# Comparing minibinder variants against a NifU family protein

The target is a NifU family protein from Pseudonardiales' order-level grouping, Pseudonocardiales.

Target sequence: MAESLDPQAVADKIDGLLDDIGRHSDPAVHAAAGELVRLLMEFYGAGLQQIVTIVQAGSGDTMVHRLAADPTVAGLLALHDLHPVDMQTRIEHAFSAARRKLGSHSDDVELLGVDEEGVVSVRVSGSGCGVATVRDVVQKTLFEAAPEMAGVEFEDAPAGPPLMQIGMRPSARAPQ

Starting minibinder: SRLDEMEAELERLVAQGNEEAARLLRALRAFRERIRDNGETFYSYVVEDKITPRYDDIVARARQ

Backbone model:
Amino acid sequence: MAESLDPQAVADKIDGLLDDIGRHSDPAVHAAAGELVRLLMEFYGAGLQQIVTIVQAGSGDTMVHRLAADPTVAGLLALHDLHPVDMQTRIEHAFSAARRKLGSHSDDVELLGVDEEGVVSVRVSGSGCGVATVRDVVQKTLFEAAPEMAGVEFEDAPAGPPLMQIGMRPSARAPQ
Amino acid sequence: SRLDEMEAELERLVAQGNEEAARLLRALRAFRERIRDNGETFYSYVVEDKITPRYDDIVARARQ
Repeated sequence: MAESLDPQAVADKIDGLLDDIGRHSDPAVHAAAGELVRLLMEFYGAGLQQIVTIVQAGSGDTMVHRLAADPTVAGLLALHDLHPVDMQTRIEHAFSAARRKLGSHSDDVELLGVDEEGVVSVRVSGSGCGVATVRDVVQKTLFEAAPEMAGVEFEDAPAGPPLMQIGMRPSARAPQ
Repeated sequence: SRLDEMEAELERLVAQGNEEAARLLRALRAFRERIRDNGETFYSYVVEDKITPRYDDIVARARQ
């Protein structure tokens, strides 16, 4: 049996079930299943809100920070806007950790900022091998720290636009 | 799909100069890339609940 709950593995199973329902059921059944999942998430989120409120009333912010030290609890708190450390700060710390993981590529990335919609902008320098790995490390590290973000937007590396944009003429010579 | 329809309508509003639509479109594209690349469907329900009300508001105001 699994020794610990993996929230991402559970999410993948839920997605698979919803996809199976969508392929084998009326659209109304598929919509109802999606709504059921959303409502359960909202229900447990309300409970989590009350837990945090009670903990704060009894022990102040110190105990909430101890709760947030657990990765599973931290993710749930963040998704419900209950994490004691703001998203910007968590992203900045996670980006530093991602740079350390990148080693010799650490200078190839720059955190440009986080917009009001929760989009994190990152510049990735260079081209060729390793770029996809750099983007993957950054994405995963940021998502683990701030799962409530909308996503990561990578700037830079304009792919030779004339060869890629004009499909049949320039990119027909190099269908990727 | 509902996300395809939302993206297409936001693109239309951006072509008309709607700055709020441009910001939300960027967020929606980042969100869809995240789902597509990482299979983070569990978190998508929470993030989608934040995007959908903003989309409905933008579209309603644009139609006056």

All structures and outcomes here are computed predictions, and none has been checked by experiment.

## Ala27Phe and Thr41Arg

Ala27Phe with Thr41Arg is expected to weaken the complex greatly relative to the template, meaning the best design so far (here, the starting binder). In the template, Ala27 on helix 2 grazes target Glu117, Val119 and Ala150, while loop residue Thr41 hydrogen-bonds to target Asp15. The mutant has no reliable pose. Crowding by the ring or loss of the hydrogen bond could be responsible.

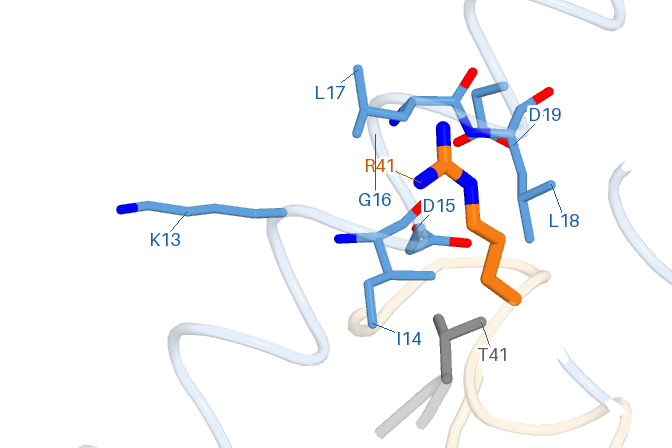
Thr41Arg overlaid on the template's pose near target Asp15 and Asp19, with the old side chain gray, the new one orange and target residues blue. Only one of the repeated predictions is pictured each time, with dashes for its possible hydrogen bonds; only those that persist from model to model count as bonds in the text.

## Tyr43Ala

The predicted effect of Tyr43Ala, judged against the template, is a reduction in binding. Binder Tyr43, on helix 3, rests against target Leu79 and Pro147, and the alanine mutant cannot be placed with confidence. In this background, a methyl group may cover too little of that nonpolar patch.

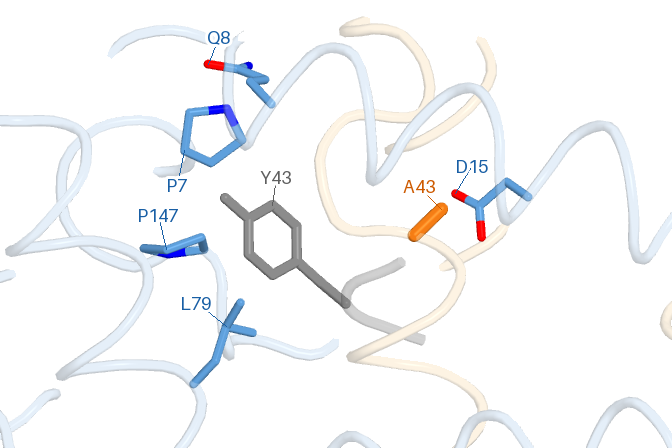
Tyr43Ala, with target Leu79 and Pro147.

## Ala30Leu

Ala30Leu comes out as affinity-neutral in the prediction, so the template keeps alanine. Either side chain on binder helix 2 lies against target Val119 and Gly151, and the larger one finds no new partner. Elsewhere, binder Tyr45 loses target Leu18, while binder Asp49 is no longer near the like charge of target Glu42. Those changes may offset each other.

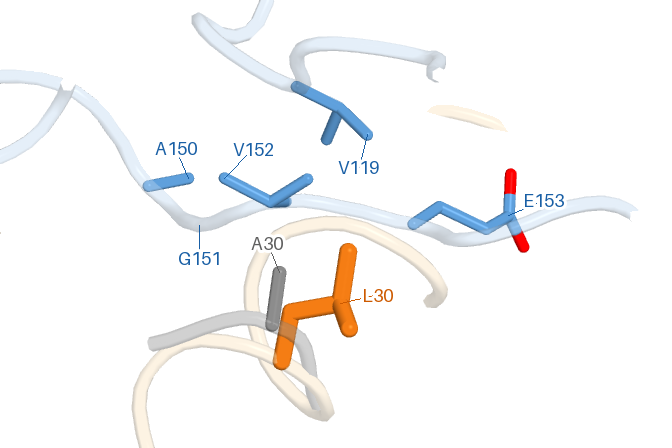
Ala30Leu, with target Val119 and Gly151.

## Arg34Ile and Tyr45Trp

With Arg34Ile and Tyr45Trp, the modelled interaction suffers badly. Binder Arg34, on helix 2, leans on target Phe143 and hydrogen-bonds to the backbone of target Pro147 and Met149. Binder Tyr45, on helix 3, meets target Leu18 and Val37. An isoleucine side chain cannot donate hydrogen bonds, and tryptophan needs more room than tyrosine, but no dependable pose emerges and either substitution could be at fault.

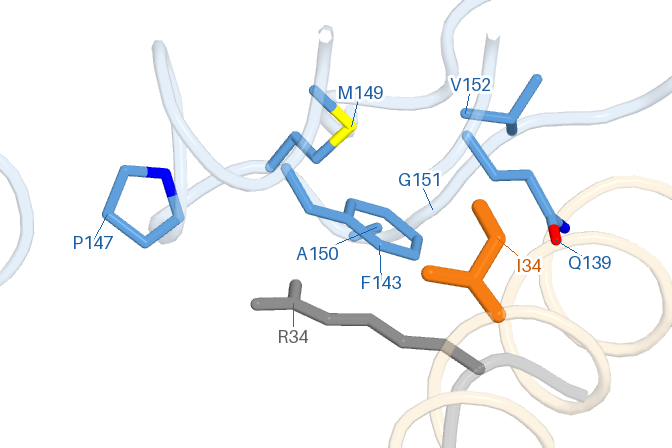
Arg34Ile overlaid on the template's pose, with target Phe143, Pro147 and Met149.

## Phe42Ile and Asp57Glu

When Phe42Ile and Asp57Glu are applied, binding is predicted to strengthen, and both enter the template. On binder helix 3, Phe42 touches target Ala11, Ile14 and Met41. Ile42 keeps Ile14 and Met41 and adds a backbone hydrogen bond to target Asp15. Binder Glu40 also gains a hydrogen bond to target His30, and binder Tyr45 reaches target Gly34.

The smaller hydrophobe may let this end of the helix settle more closely. Binder position 57 has no lasting target contact as either acid, though its contribution cannot be excluded.

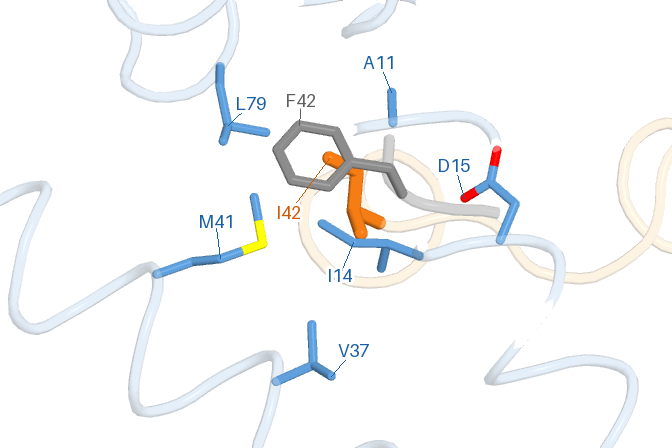
Phe42Ile, with target Ala11, Ile14, Asp15 and Met41.

## Ala27Tyr

Ala27Tyr is expected to weaken the complex severely. Binder Ala27 sits just within reach of target Glu117, Val119 and Ala150, and with tyrosine there the binder's placement becomes uncertain. This substitution stands alone, so position 27 is responsible. The likely reason is a gap too narrow for an aromatic ring, which also fits the earlier mutant containing Phe27.

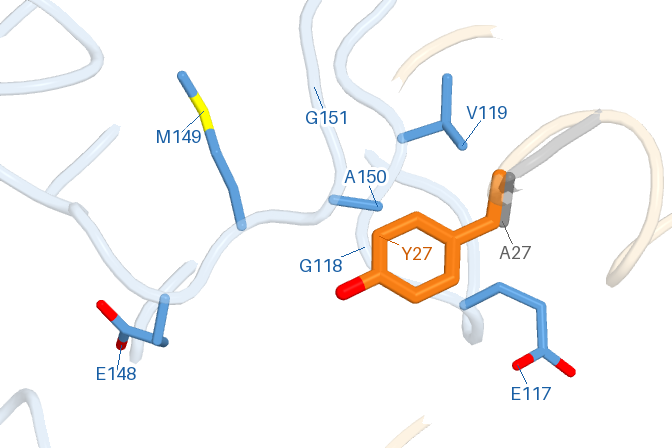
Ala27Tyr overlaid on the template's pose, with target Glu117, Val119 and Ala150.

## Leu24Pro and Asn38Tyr

Against the template, the computed effect of Leu24Pro plus Asn38Tyr is a large reduction in binding. Both lie on binder helix 2, where Leu24 only brushes target Glu117 and Asn38 has no consistent partner. Lost contacts therefore hardly explain why the mutant lacks a credible pose. Proline within a helix removes a backbone hydrogen bond and could distort it, although the bulk of Tyr38 may also matter.

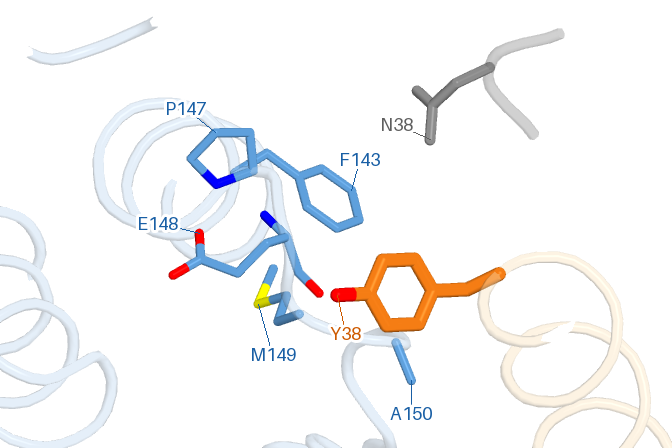
Asn38Tyr overlaid on the template's pose, with target Phe143 and Pro147.

## Ala30Trp and Ile42Phe

Ala30Trp with Ile42Phe is predicted to be strongly affinity-reducing. In the template, Ala30 lies against target Gly151 and Ile42 against target Ile14 and Met41; the mutant gives no trustworthy arrangement. Since the starting binder accommodates Phe42, an oversized Trp30 is a reasonable suspect, but this pair does not isolate it.

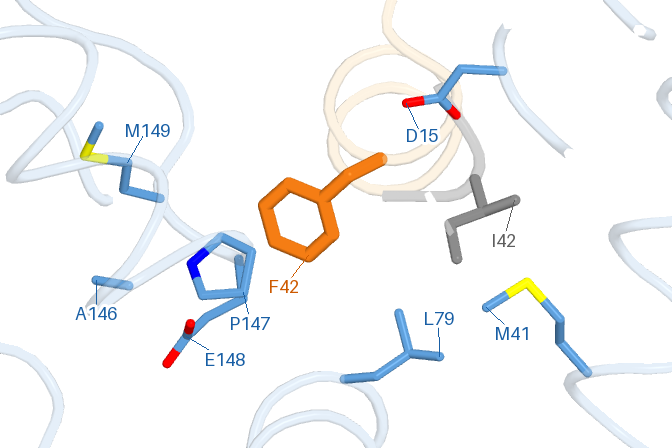
Ile42Phe overlaid on the template's pose, with target Asp15, Met41 and Leu79.

## Tyr45His and Asp49Trp

The modelled interaction is essentially unaffected by Tyr45His and Asp49Trp, and neither is kept. On binder helix 3, His45 retains the tyrosine's contact with target Leu18 but loses Gly34. Binder Trp49 trades the aspartate's salt bridge to target Arg38 for packing against Val37 and Arg38. The added nonpolar contact may make up for what is lost.

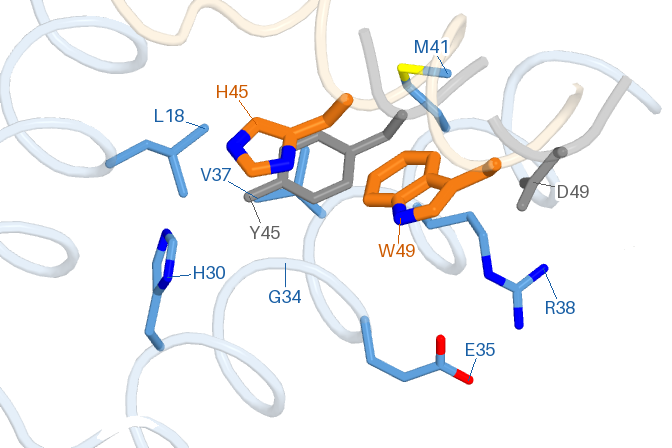
Tyr45His and Asp49Trp, with target Leu18, Gly34, Val37 and Arg38.

## Arg23Asn and Arg34Met

Applying Arg23Asn and Arg34Met is predicted to weaken binding sharply. Binder Arg23, on helix 2, only skims target Glu116 and Glu117 in this template, whereas Arg34 hydrogen-bonds to the target backbone at Pro147 and Met149. Methionine offers length without those hydrogen bond donors. That may be why no convincing pose is found, though Asn23 could contribute.

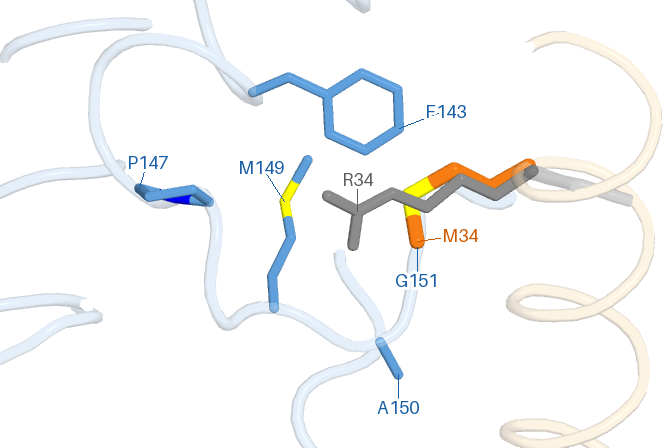
Arg34Met overlaid on the template's pose, with target Phe143, Pro147 and Met149.

## Glu33Gln and Thr52Val

Glu33Gln and Thr52Val together are expected to strengthen the complex, and both join the template. Neither binder position 33 on helix 2 nor 52 on helix 3 holds a persistent target contact before or after, so contacts do not explain the gain. Removing a negative charge might suit this acidic target, or valine might improve the binder's own packing.

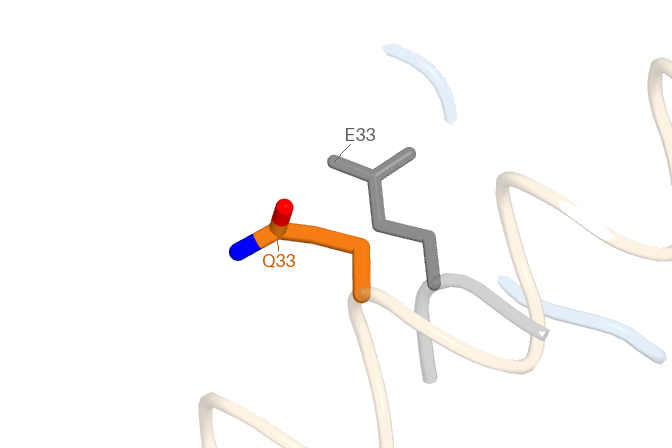
Glu33Gln, with no target residue near enough to draw.

## Tyr43Ala in the updated template

The computed effect of Tyr43Ala on this template is a large drop in binding. Binder Ala43 gives up the tyrosine's contacts with target Leu79 and Pro147, and the binder moves. Its Ala30 slides from target Val119 and Gly151 to Ala150, its Phe31 meets target Met149 and Ala150, and its Tyr45 leaves target Leu18. In this sequence, position 43 appears to help hold the binder in register.

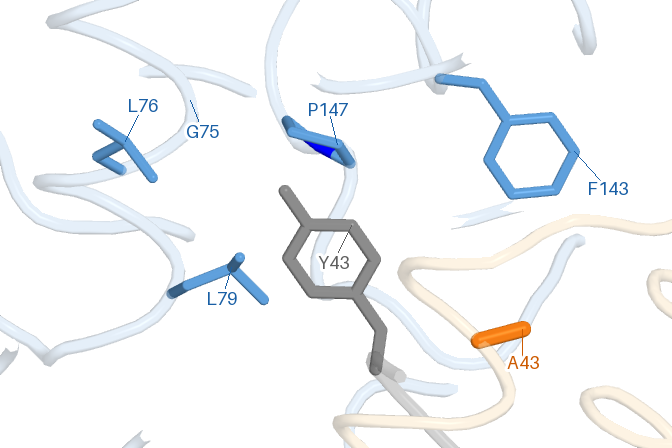
Tyr43Ala, with target Leu76, Leu79, Phe143 and Pro147.

## Tyr43Pro

Tyr43Pro is predicted to be affinity-enhancing and becomes part of the template. Binder Pro43 touches target Leu79 and Pro147 as tyrosine does, and binder Val46 now reaches target Met41. The patch evidently does not require an aromatic ring. Proline is often comfortable in the first turn of a helix, so it may steady the start of helix 3 while supplying a compact nonpolar surface.

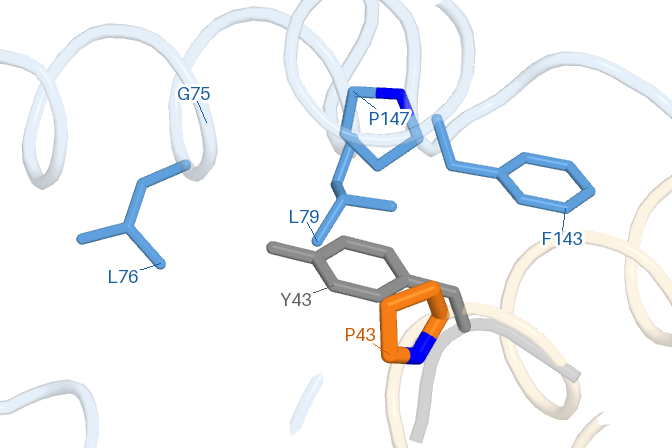
Tyr43Pro, with target Leu76, Leu79, Phe143 and Pro147.

## Arg34Met and Arg54Ala

The predicted interaction suffers heavily with Arg34Met and Arg54Ala. The pair removes the groups through which binder Arg34 hydrogen-bonds to the target backbone and binder Arg54, on helix 3, forms a salt bridge with target Glu117. The resulting pose is unreliable. Every mutant lacking Arg34 so far fares much worse, which suggests that it matters, but each carries a second substitution.

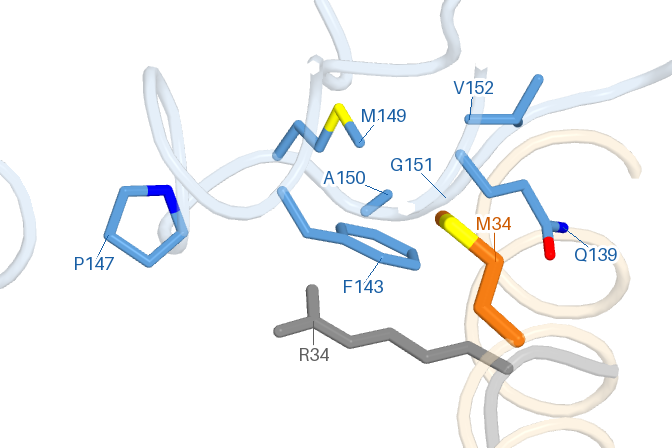
Arg34Met overlaid on the template's pose, with target Gln139, Phe143, Pro147 and Met149.

## Leu24Arg and Gly39Tyr

When Leu24Arg and Gly39Tyr are introduced, binding is expected to weaken greatly. Binder Leu24 makes only glancing contact with target Glu117, and binder Gly39 has no regular partner, so the contacts do not account for the mutant's uncertain placement. Glycine may permit a turn in the loop between helices 2 and 3 that tyrosine resists, or leucine may support the binder's fold.

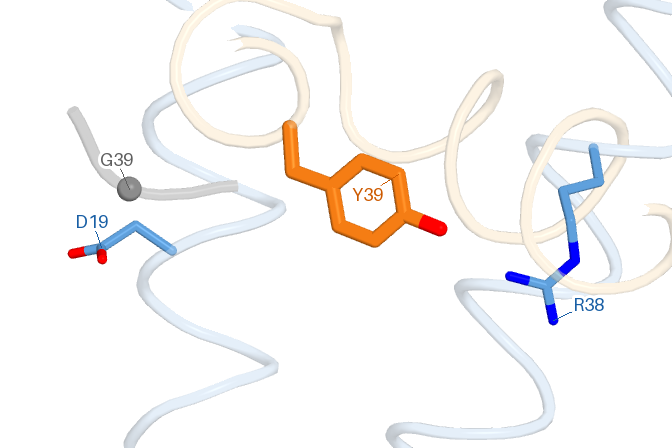
Gly39Tyr overlaid on the template's pose, with target Asp19 and Arg38.

## Arg26Lys and Pro43Ala

Arg26Lys with Pro43Ala is computed to be roughly affinity-neutral, and the template stays. Binder Arg26, on helix 2, forms salt bridges with target Asp115 and Glu153, hydrogen-bonds to Ser121 and lies across Val119. Lys26 keeps the Glu153 bridge and the Val119 contact. Binder Ala43 retains target Pro147 but loses Leu79.

Alanine is thus tolerated here despite its cost as a replacement for Tyr43. The contacts do not settle why, and its effect may depend on the accompanying lysine.

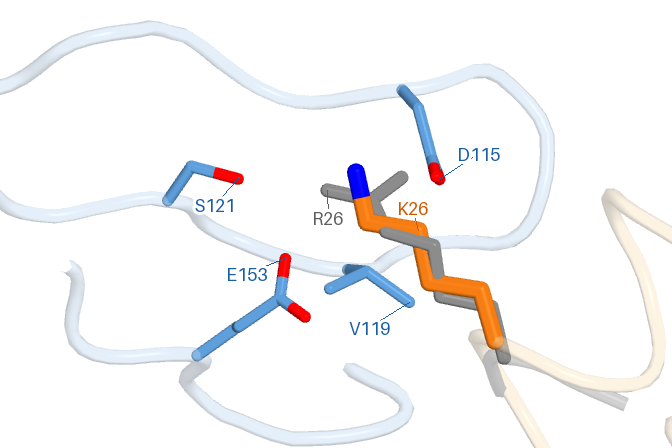
Arg26Lys, with target Asp115, Val119, Ser121 and Glu153.

## Arg23Leu and Asp37Glu

Judged against the template, Arg23Leu plus Asp37Glu brings a large reduction in predicted binding. Binder Leu23 still touches target Glu116 but cannot form the arginine's salt bridge. Position 37, also on binder helix 2, only grazes target Gln139 either way. The binder repositions, pulling its Ile42 off target Ile14 and Met41 and its Pro43 off target Leu79, while its Tyr45 picks up target Ala11. The salt bridge may help orient the binder, though Glu37 cannot be cleared.

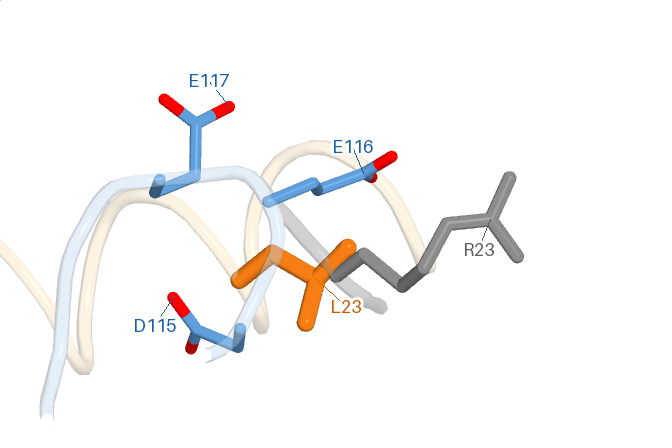
Arg23Leu, with target Asp115, Glu116 and Glu117.

## Arg26Val

The modelled interaction between the target and the Arg26Val mutant suffers greatly, leaving no well-defined pose. Valine is short and uncharged, so it cannot replace the arginine's bonds to target Asp115, Glu153 and Ser121, and it is also a poorer helix former. Alongside the tolerated Lys26 mutant, this suggests that the acidic strand surface favors a long, positive side chain.

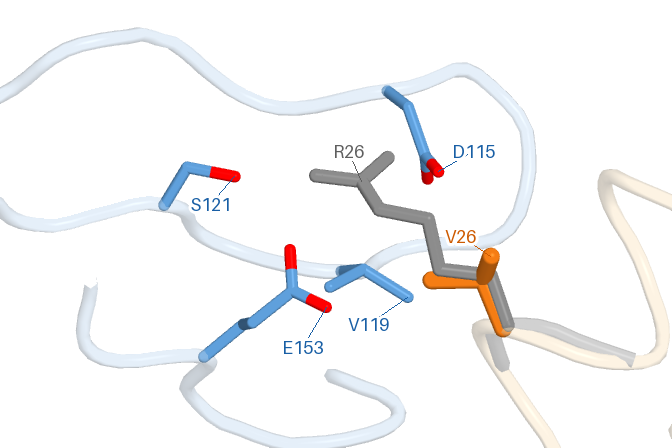
Arg26Val overlaid on the template's pose, with target Asp115, Val119, Ser121 and Glu153.

## Asn38Asp

When Asn38Asp is applied, binding is predicted to persist about unchanged, and the template keeps asparagine. Binder Asn38, at the end of helix 2, has only marginal contact with target Phe143, and Asp38 has no stable partner. A similarly sized residue at the rim probably has little to disturb.

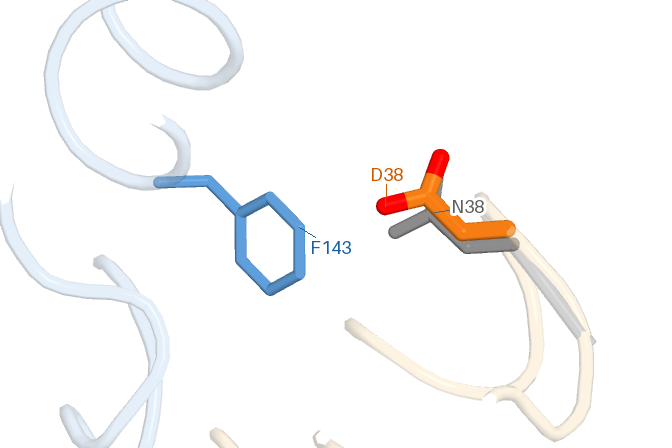
Asn38Asp, with target Phe143.

## What this target wants from a binder

The best design of the series carries Glu33Gln, Phe42Ile, Tyr43Pro, Thr52Val and Asp57Glu. It is predicted to bind far better than the start, with a confidently modelled interface.

Its sequence: SRLDEMEAELERLVAQGNEEAARLLRALRAFRQRIRDNGETIPSYVVEDKIVPRYDEIVARARQ

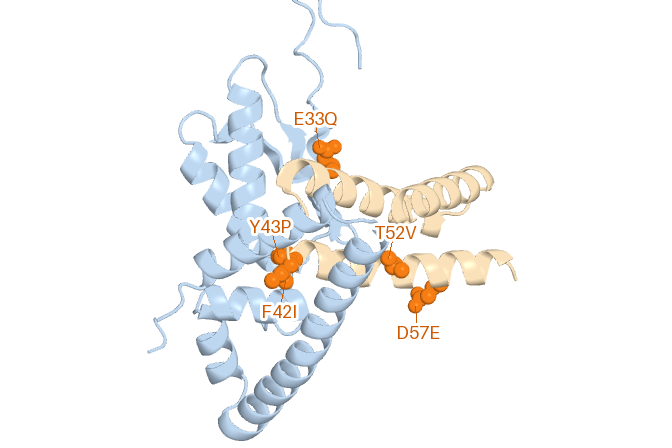
The whole final complex, with the target pale blue, the binder pale orange and side chains that differ from the start as orange spheres.

The predictions favor long, positive side chains facing the target's acidic strands and loops. The clearest case is binder Arg26 against target Asp115 and Glu153, where lysine also appears acceptable. Binder Arg23, Lys50 and Arg54 pair with target Glu116, Asp81 and Glu117 respectively, and binder Arg34 combines packing against target Phe143 with hydrogen bonds to the target backbone. These look worth keeping, although none is varied alone.

At the start of helix 3, the favored design uses compact nonpolar residues: Ile42 against target Ile14 and Met41, Pro43 against target Leu79 and Pro147, and Val46 against target Met41 and Leu79. Binder positions 45 and 49, near target Leu18, Val37 and Arg38, allow some variation, as histidine and tryptophan together show. On helix 2, the models prefer a small residue at 27 and accept alanine or leucine at 30.

The predictions argue against an aromatic ring at binder position 27, valine at 26 and, in most backgrounds tried, alanine at 43. Paired substitutions also suggest caution with tryptophan at 30, removal of the interface arginines, and replacement of Leu24 or Gly39. Positions outside the interface deserve attention too, since Gln33 and Val52 together improve predicted binding without any lasting contact with the target.